Q: The target is SR1 protein, with this sequence: MLTIKCADCKTKIMKYKKIGRGKVLRCYRDRITRLYDYKVEGDELKCGNCGNVIGDIEKKQVDMNQHSFTYSGHKEKK

The starting binder is this nanobody: QVQLQESGGGLEQAGDSLRLSCAASGLTSRYVDAGWFRQAPGKEREFVAYISWSGGSTYYTNSVKGRFTISRDNAKNTVYLQMNSLKPEDTAVYYCARGLLINGRLSPSANSYWGQGTQVTVSS

In silico complex, binder last:
């Protein structure tokens, strides 16, 4: 389970169940377990505190903007 | 300047039906979901019903399954809640929401779009 935060202001955005090793390129919507301070404007997912664009909202996932977020916690085994 | 406006609330007797509407203006997002929540006095806001952006997936809290139906009309940017077989325990302020609603257990944070709420009161 990962905690994902805005890279600019450290505001908590979501908890995400990342399965497998590697970068967090996408957050699949069915693996997002909690949402915190976020804002949706058009098809952009933004930090609710500072407006930093965290990713693009697609049909089944959020395509994450690399360098816009940090994360902590553990990635799950396959 | 997204605005959500609920309508259709009122006073009903147990066993009656009621249809709530939630019209959105200014919402340009392609893939945001919709839901209904309710809040009885002195209680936390609770999930009622969810519908995906496409209308292809719906989900209901257990206490309303078989009685309530969520639907959407994308041409009118409007979401509906058909409430049949009303019970006194359905008495609450009903709020619609648009955002990234997750499987009923997760309420969007304060940055989801919320309506002002519509009162539904069910007497025995």
């Amino acid at each position: 389970m990962l905690t994902i935060k805005c890279a600019d202001c450290k505001t908590k955005i979501m908890k995400y169940k990342k399965i497998g090793r590697g970068k967090v390129l996408r957050c699949y919507r069915d693996r997002i377990t909690r949402l915190y301070d976020y804002k949706v404007e058009g098809d952009e997912l933004k930090c609710g505190n500072c407006g930093n664009v965290i990713g693009d909202i697609e049909k089944k996932q959020v395509d994450m903007n690399q360098h816009s977020f940090t994360y902590s916690g553990h990635k799950e085994k396959k | 300047q997204v605005q959500l406006q609920e309508s259709g609330g009122g006073l009903e007797q147990a066993g009656d039906s009621l249809r709530l509407s939630c019209a959105a203006s200014g919402l340009t997002s392609r893939y945001v979901d919709a839901g209904w929540f309710r809040q009885a006095p002195g209680k936390e806001r609770e999930f009622v019903a969810y519908i995906s952006w496409s209308g292809g997936s719906t989900y209901y809290t257990n206490s309303v399954k078989g009685r309530f139906t969520i639907s959407r009309d994308n041409a009118k940017n409007t979401v509906y809640l058909q409430m049949n077989s009303l019970k006194p325990e359905d008495t609450a302020v009903y709020y619609c929401a648009r955002g990234l609603l997750i499987n009923g257990r997760l309420s969007p944070s304060a940055n989801s779009y919320w309506g002002q709420g519509t009162q539904v009161t069910v007497s025995s």

A: Every structure and outcome here is a computed prediction, with no laboratory measurement behind it.

Q: The first step is Val32Ile/Ile102Val. Binder Val32 only grazes target Arg29 and Val40, while Ile102, in the CDR3 loop, rests against target Ile32 and Leu35. How does the pair alter the interaction?

A: The predicted interaction is enhanced, and this becomes the working design. The binder's new Ile32 sits against target Val40, and Val102 meets target Thr33, Arg34 and Leu35. Adding a carbon at one site and removing one at the other may improve the fit, but neither mutation can be credited alone.

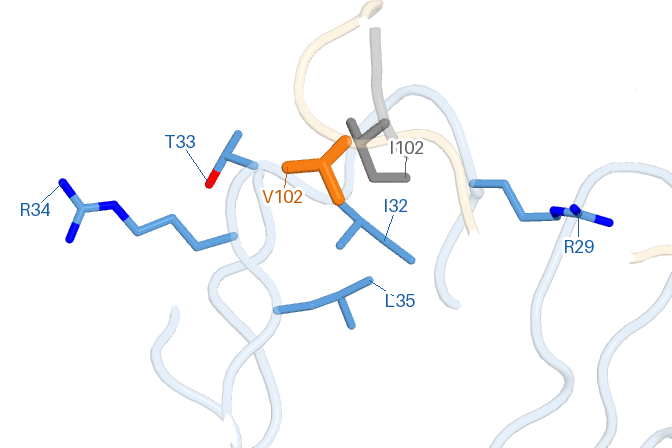
Ile102Val, with the old side chain gray, the new one orange, and target Arg29, Ile32, Thr33, Arg34 and Leu35 blue. Dashes in these pictures mark polar contacts in a single prediction; the text follows the consensus of the predictions, so the two can differ.

Q: Binder Arg30 lies against target Asp43 and hydrogen-bonds to it through its backbone, while Ala110's backbone bonds to target Tyr38. Would Arg30Leu/Ala110Val give me a better binder?

A: No, a far worse one is predicted, so the pair is dropped. The variant has no reliable placement on the target. Losing a positive charge beside Asp43 could matter, as could crowding near Tyr38.

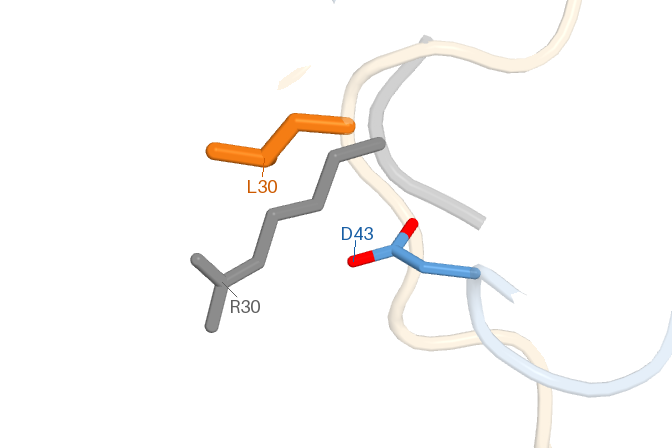
Arg30Leu beside target Asp43.

Q: Binder Leu100 nestles against target Leu35 and Ile57. What does Leu100Gly do to recognition?

A: Predicted recognition suffers greatly, and leucine stays. No trustworthy bound arrangement emerges. Glycine removes the hydrophobic side chain and frees the backbone, which probably costs CDR3 an anchor.

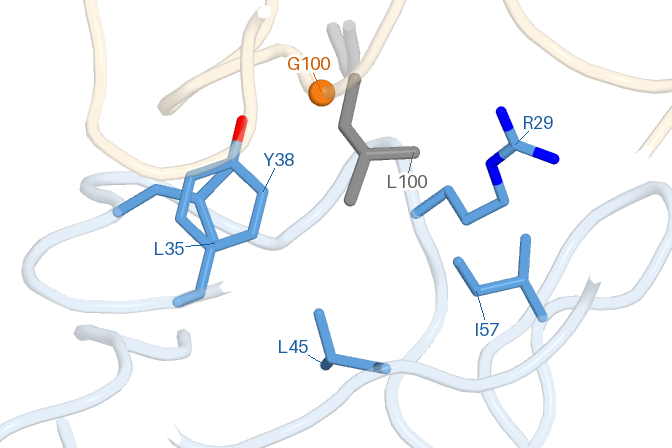
Leu100Gly laid onto the earlier pose, near target Leu35, Tyr38 and Ile57.

Q: Binder Trp53, in CDR2, leans on target Lys59 and hydrogen-bonds to its backbone. Is Trp53Ser likely to harm binding?

A: Yes, it is predicted to be harmful, so tryptophan stays. Serine makes no lasting target contact, and CDR3 contacts rearrange around target Tyr38. It is probably too short to replace a broad ring lying along the lysine.

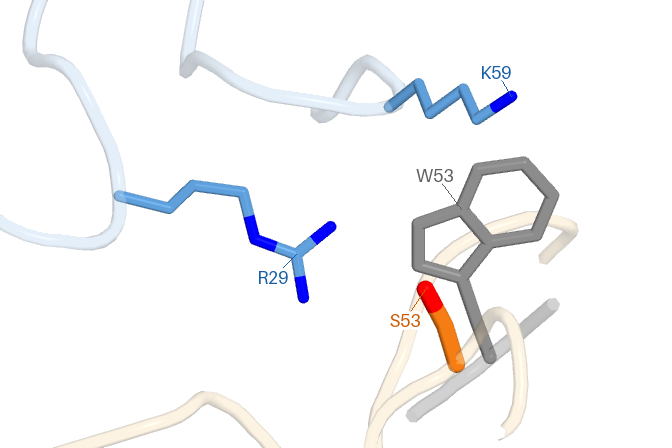
Trp53Ser with target Arg29 and Lys59.

Q: Next is Arg30Asn/Tyr31Phe, in CDR1. Arg30 contacts target Asp43. Tyr31 lies against target Ile57, Glu58 and Lys59, its backbone bonded to target Arg29. Does the modelled complex tighten or loosen?

A: It loosens sharply, and neither mutation is kept. The binder's position is too uncertain to read contacts from. The lost charge or the lost hydroxyl could be responsible, and this step cannot separate them.

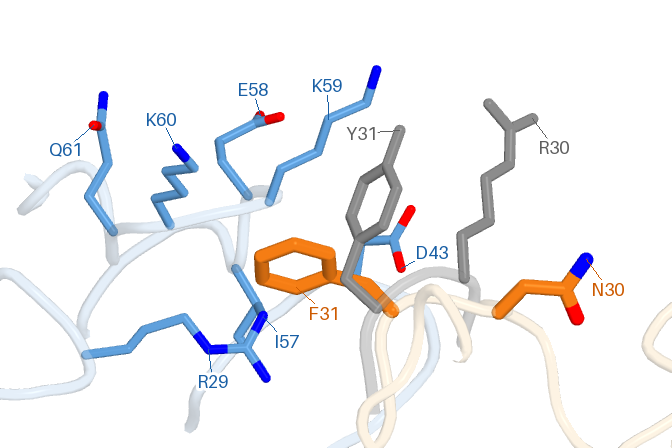
Arg30Asn/Tyr31Phe laid onto the earlier pose, near target Arg29, Asp43, Ile57, Glu58 and Lys59.

Q: Tyr31His/Asn103Tyr changes that same tyrosine, plus an asparagine that pairs backbone to backbone with target Ile32. Is affinity expected to increase?

A: No, a large decrease is expected, so the working design stands. His31 no longer touches target Ile57, and Tyr103 rests on target Thr33 without the old backbone bond. A smaller, more polar ring may cover Ile57 poorly, though either loss could matter.

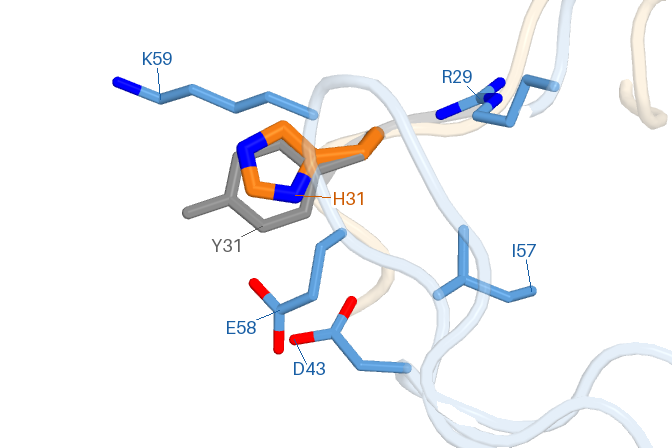
Tyr31His with target Arg29, Ile57, Glu58 and Lys59.

Q: Binder Ser29 and Tyr113 hydrogen-bond to the backbones of target Gly42 and Val40, respectively. How does Ser29Asn/Tyr113Ser alter the interaction?

A: The predicted interaction is enhanced, and both join the working design. Asn29 keeps the bond and fits against Gly42, while Ser113 has no persistent contact. Binder Leu27, Asn103 and Ser107 gain contacts with target Gly42, Thr33 and Leu35, respectively. The loops may settle better, but which mutation helps is unclear from this pair.

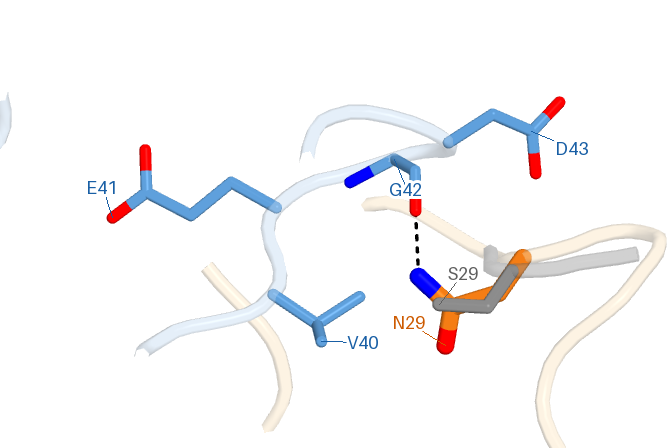
Ser29Asn with target Val40, Glu41, Gly42 and Asp43.

Q: Binder Gly99 just brushes target Tyr38. Ser107 touches target Leu35 and bonds to Tyr38 through its backbone. Would Gly99Thr/Ser107Asn make a better binder?

A: No, the prediction is a much worse binder, and the pair is discarded. The binder shifts, with both new residues making only glancing contacts. Binder Leu100 loses its backbone bond to Tyr38, and Val102 leaves target Thr33 and Leu35. The extra bulk may push CDR3 out of place.

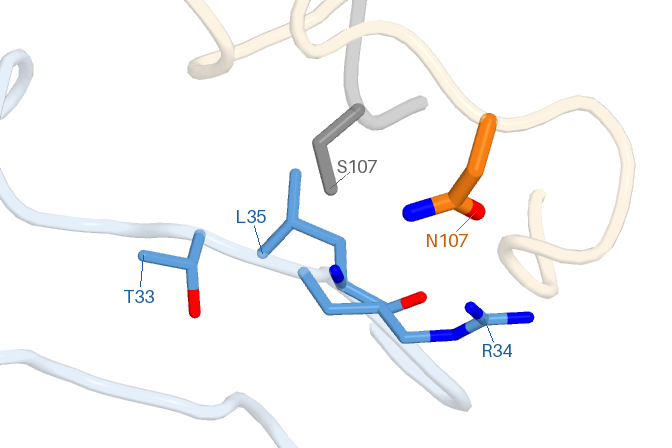
Ser107Asn near target Thr33, Arg34 and Leu35, with the old binder laid onto the new pose.

Q: Binder Tyr31 still covers target Ile57 to Lys59, and Val102 touches target Thr33 and Leu35. How does Tyr31Trp/Val102Ile affect recognition?

A: Modelled recognition suffers badly, so neither is adopted. Trp31 keeps tyrosine's partners and Ile102 adds target Ile32, so the contacts do not explain the result.

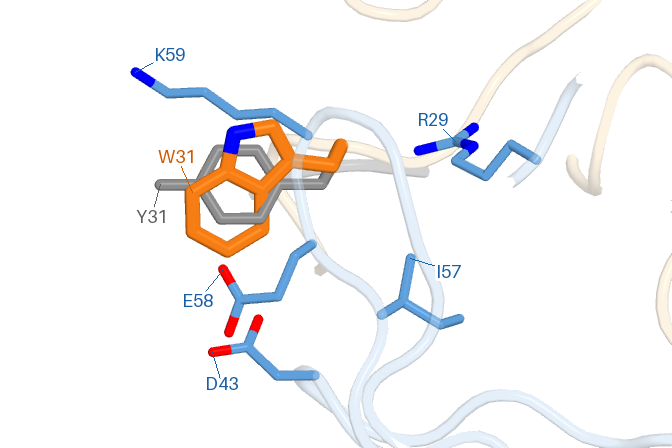
Tyr31Trp with target Arg29, Ile57, Glu58 and Lys59.

Q: Binder Asp33 forms a salt bridge with target Arg29. Asn111 touches target Lys39 and bonds to the backbone of target Val40. Is Asp33Ser/Asn111Gly likely to be harmful?

A: Yes, severe harm to binding is predicted, and both original residues stay. No dependable pose is found. Serine lacks the charge for a salt bridge and glycine has no side chain to bond with, so two polar anchors probably go at once.

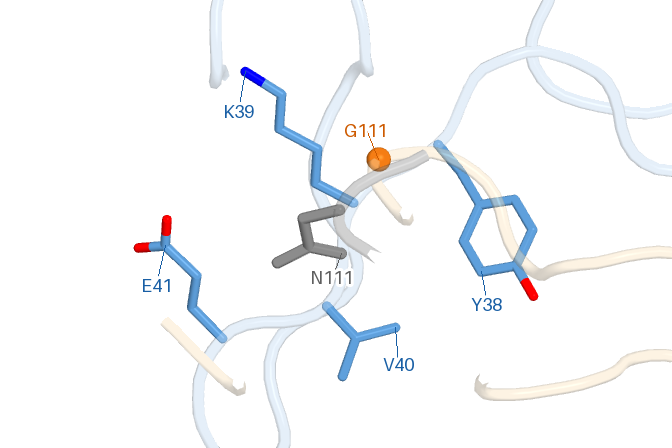
Asn111Gly laid onto the earlier pose, near target Tyr38, Lys39 and Val40.

Q: Tyr31Gly/Ser107Asn replaces the ring over target Ile57 to Lys59 and the serine beside target Leu35 and Tyr38. Does it tighten or loosen the complex?

A: The modelled complex loosens greatly, and the pair is set aside. Gly31 retains only the backbone bond to target Arg29, while Asn107 keeps serine's contacts. The missing ring is a plausible cause, though it is not isolated here.

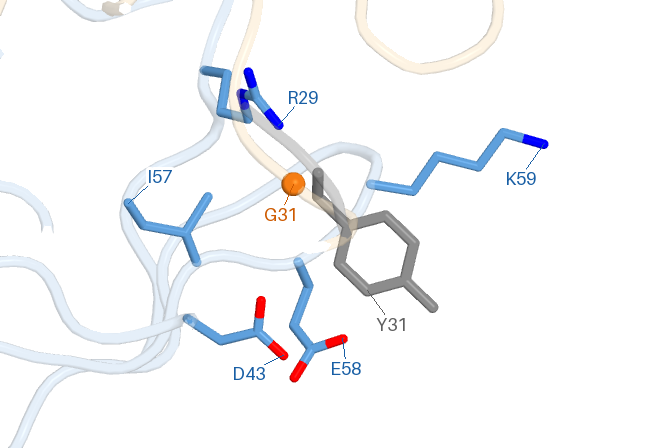
Tyr31Gly with target Arg29, Ile57, Glu58 and Lys59.

Q: Binder Asn29 touches and bonds to target Gly42, and Trp53 rests on target Lys59. Is Asn29Ser/Trp53Ser expected to increase affinity?

A: No, essentially no change is expected, and the working design stays as it is. Ser29 bonds to the Gly42 backbone and to target Asp43, while Ser53 loses hold of Lys59. Since Trp53Ser alone is unfavorable in step four, the two mutations may offset each other.

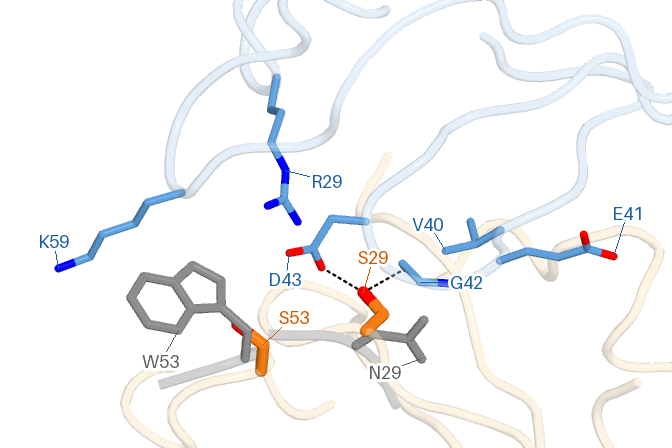
Asn29Ser/Trp53Ser with target Gly42, Asp43 and Lys59.

Q: Binder Leu100 and Ser107 both touch target Leu35 and make backbone bonds to target Tyr38, and Leu100 also reaches target Ile57. How does Leu100Asp/Ser107Gly alter the interaction?

A: The predicted interaction is greatly diminished, so neither is carried forward. The binder cannot be placed with confidence. Burying a charge among hydrophobic side chains is probably costly, and glycine may slacken the loop.

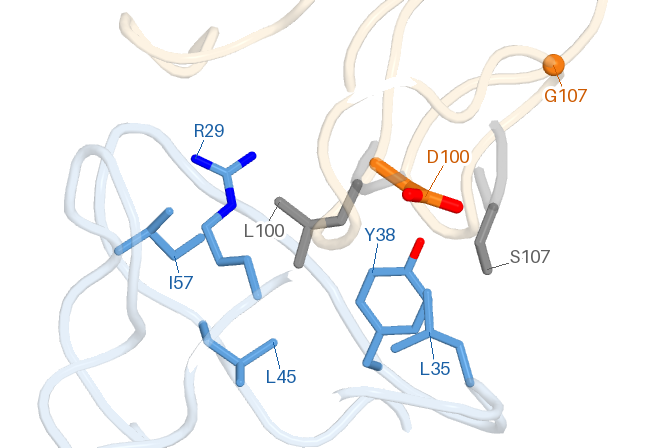
Leu100Asp/Ser107Gly with target Leu35, Tyr38, Leu45 and Ile57.

Q: Binder Asn29 still sits against target Gly42, bonded to its backbone. Would Asn29Ser alone give me a better binder?

A: Yes, a better binder is predicted, and it becomes the working design. Ser29 keeps the bond, and binder Leu27 gains target Glu41, perhaps because the smaller residue lets CDR1 settle. With position 29 restored, the gain in step seven points to Tyr113Ser.

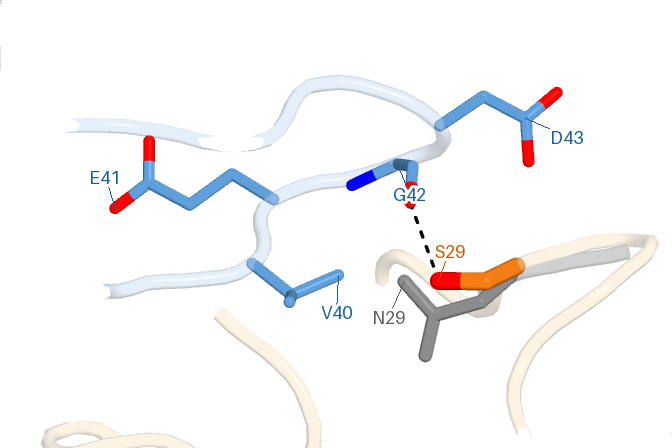
Asn29Ser with target Val40, Glu41, Gly42 and Asp43.

Q: Tyr31Phe alone removes the hydroxyl from the ring lying on target Ile57, Glu58 and Lys59. Is that likely to be harmful?

A: No, it is predicted to be neutral, and the working design keeps tyrosine. Phe31 holds the same contacts, including the backbone bond to target Arg29. The hydroxyl seems dispensable, which makes Arg30Asn the likelier culprit in step five.

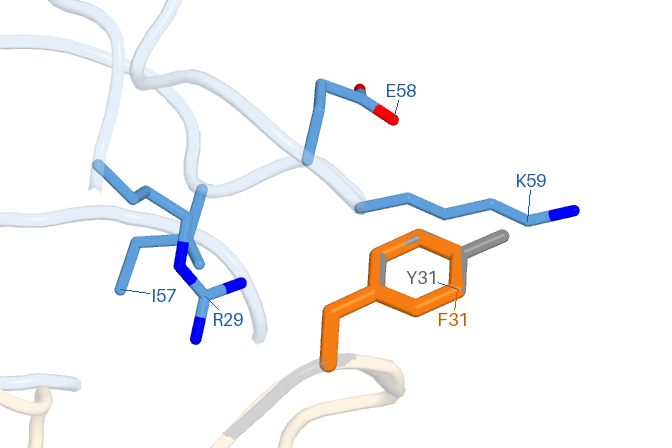
Tyr31Phe with target Arg29, Ile57, Glu58 and Lys59.

Q: Tyr31Ile/Ser107Leu puts aliphatic side chains in place of that ring and of the serine touching target Leu35 and Tyr38. Does the complex tighten or loosen?

A: The modelled complex becomes far looser, so both are dropped. Ile31 gains target Asp43 but loses target Lys59, Leu107 loses Leu35, and binder Arg30 gives up contacts with Asp43. A branched side chain may disturb CDR1 where a flat ring fits, though Leu107 could share the blame.

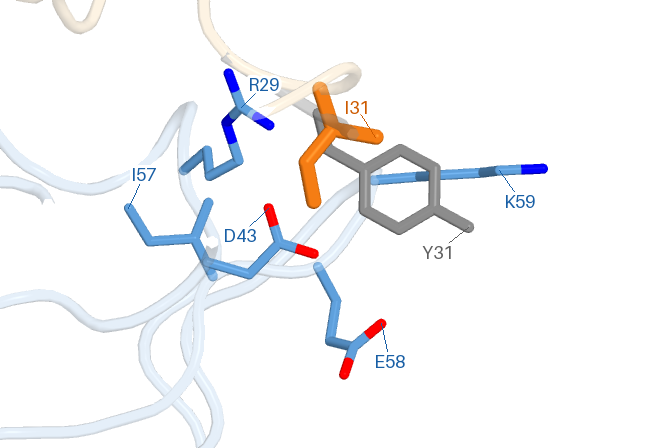
Tyr31Ile with target Asp43, Ile57, Glu58 and Lys59.

Q: Binder Gly99 skims target Tyr38, and Ala110 pairs with it backbone to backbone. Should Gly99Asp/Ala110Val increase affinity?

A: No, a large decrease is expected, and the working design is unchanged. Asp99 touches and hydrogen-bonds to Tyr38, but Val110 only grazes target Asp37. Binder positions 100 and 110 both lose their backbone bonds to Tyr38, which probably outweighs the new bond.

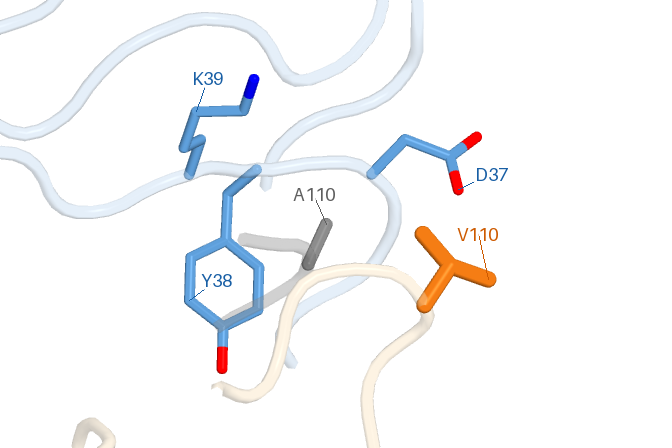
Ala110Val with target Asp37, Tyr38 and Lys39.

Q: Tyr31Gln puts a flexible, polar side chain where the ring meets target Ile57 to Lys59. How does it alter the interaction?

A: The predicted interaction is strongly diminished, so tyrosine stays. Gln31 touches only Ile57 and loses the backbone bond to target Arg29. Binder Arg30 also loses a salt bridge with target Glu58, suggesting that the ring helps position its neighbor.

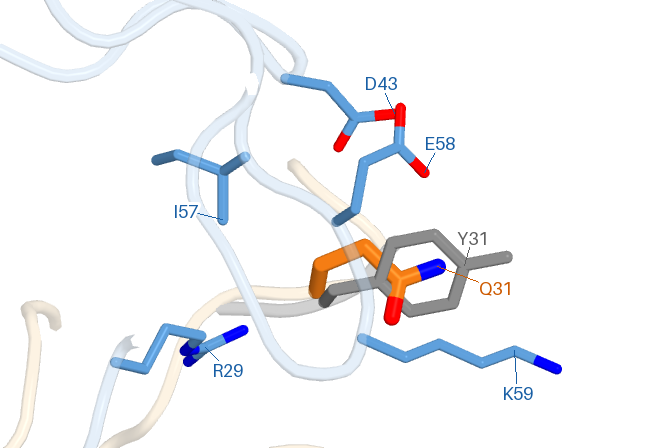
Tyr31Gln with target Arg29, Ile57, Glu58 and Lys59.

Q: Binder Leu27 lies on target Glu41 and Gly42. Leu100 touches target Leu35, its backbone bonded to target Tyr38. Would Leu27Phe/Leu100Val make a better binder?

A: No, a far worse one is predicted, and both leucines stay. Phe27 only brushes Gly42, Val100 keeps leucine's contacts, and binder Arg30 loses its bridge to target Glu58. The ring may fit poorly at 27, but the shorter valine could also contribute.

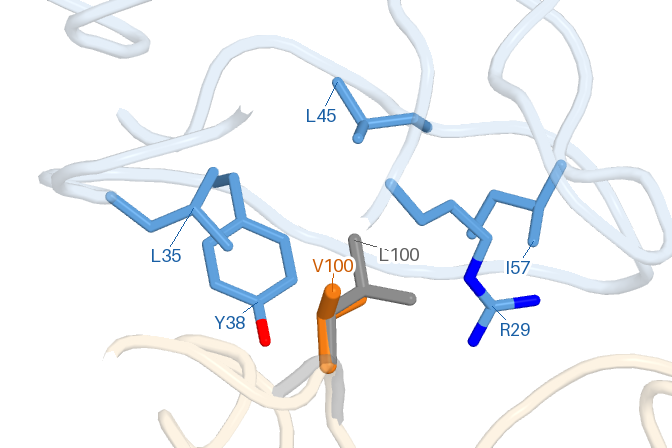
Leu100Val with target Leu35, Tyr38, Leu45 and Ile57.

Q: Which design is best overall?

A: The working design from step fourteen, which carries Val32Ile/Ile102Val/Tyr113Ser. It is predicted to bind far better than the start, with a confidently modelled interface.

Its sequence is: QVQLQESGGGLEQAGDSLRLSCAASGLTSRYIDAGWFRQAPGKEREFVAYISWSGGSTYYTNSVKGRFTISRDNAKNTVYLQMNSLKPEDTAVYYCARGLLVNGRLSPSANSSWGQGTQVTVSS

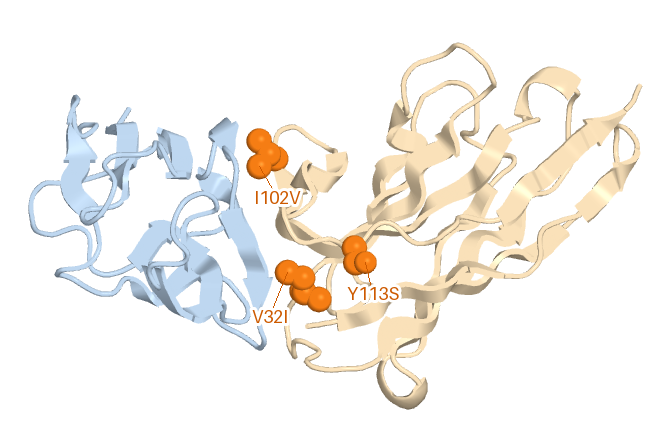
The whole final complex, with the target pale blue, the binder pale orange, and side chains that differ from the start as orange spheres.

Q: What does this target want from a binder?

A: In CDR1, the predictions favor tyrosine or phenylalanine at 31, against target Ile57 to Lys59. They also appear to favor complementary charges, with binder Arg30 facing target Asp43 and Glu58, and binder Asp33 facing target Arg29. Serine suits position 29 better than asparagine, beside target Gly42, and binder Leu27 and Ile32 add nonpolar contact along target Val40 to Gly42. In CDR2, Trp53 is preferred to serine against target Lys59.

In CDR3, they favor hydrophobic Leu100 and Val102 at target Leu35, and Asn111 bonded to the backbone of target Val40. Small residues at 99, 107 and 110 seem to suit the backbone bonding around target Tyr38, although that evidence comes from paired mutations. Serine beats tyrosine at 113 despite making no stable contact.

They disfavor removing or charging the side chain at 100, losing the six-membered ring at 31, neutralizing the CDR1 charges, and adding bulk around target Tyr38.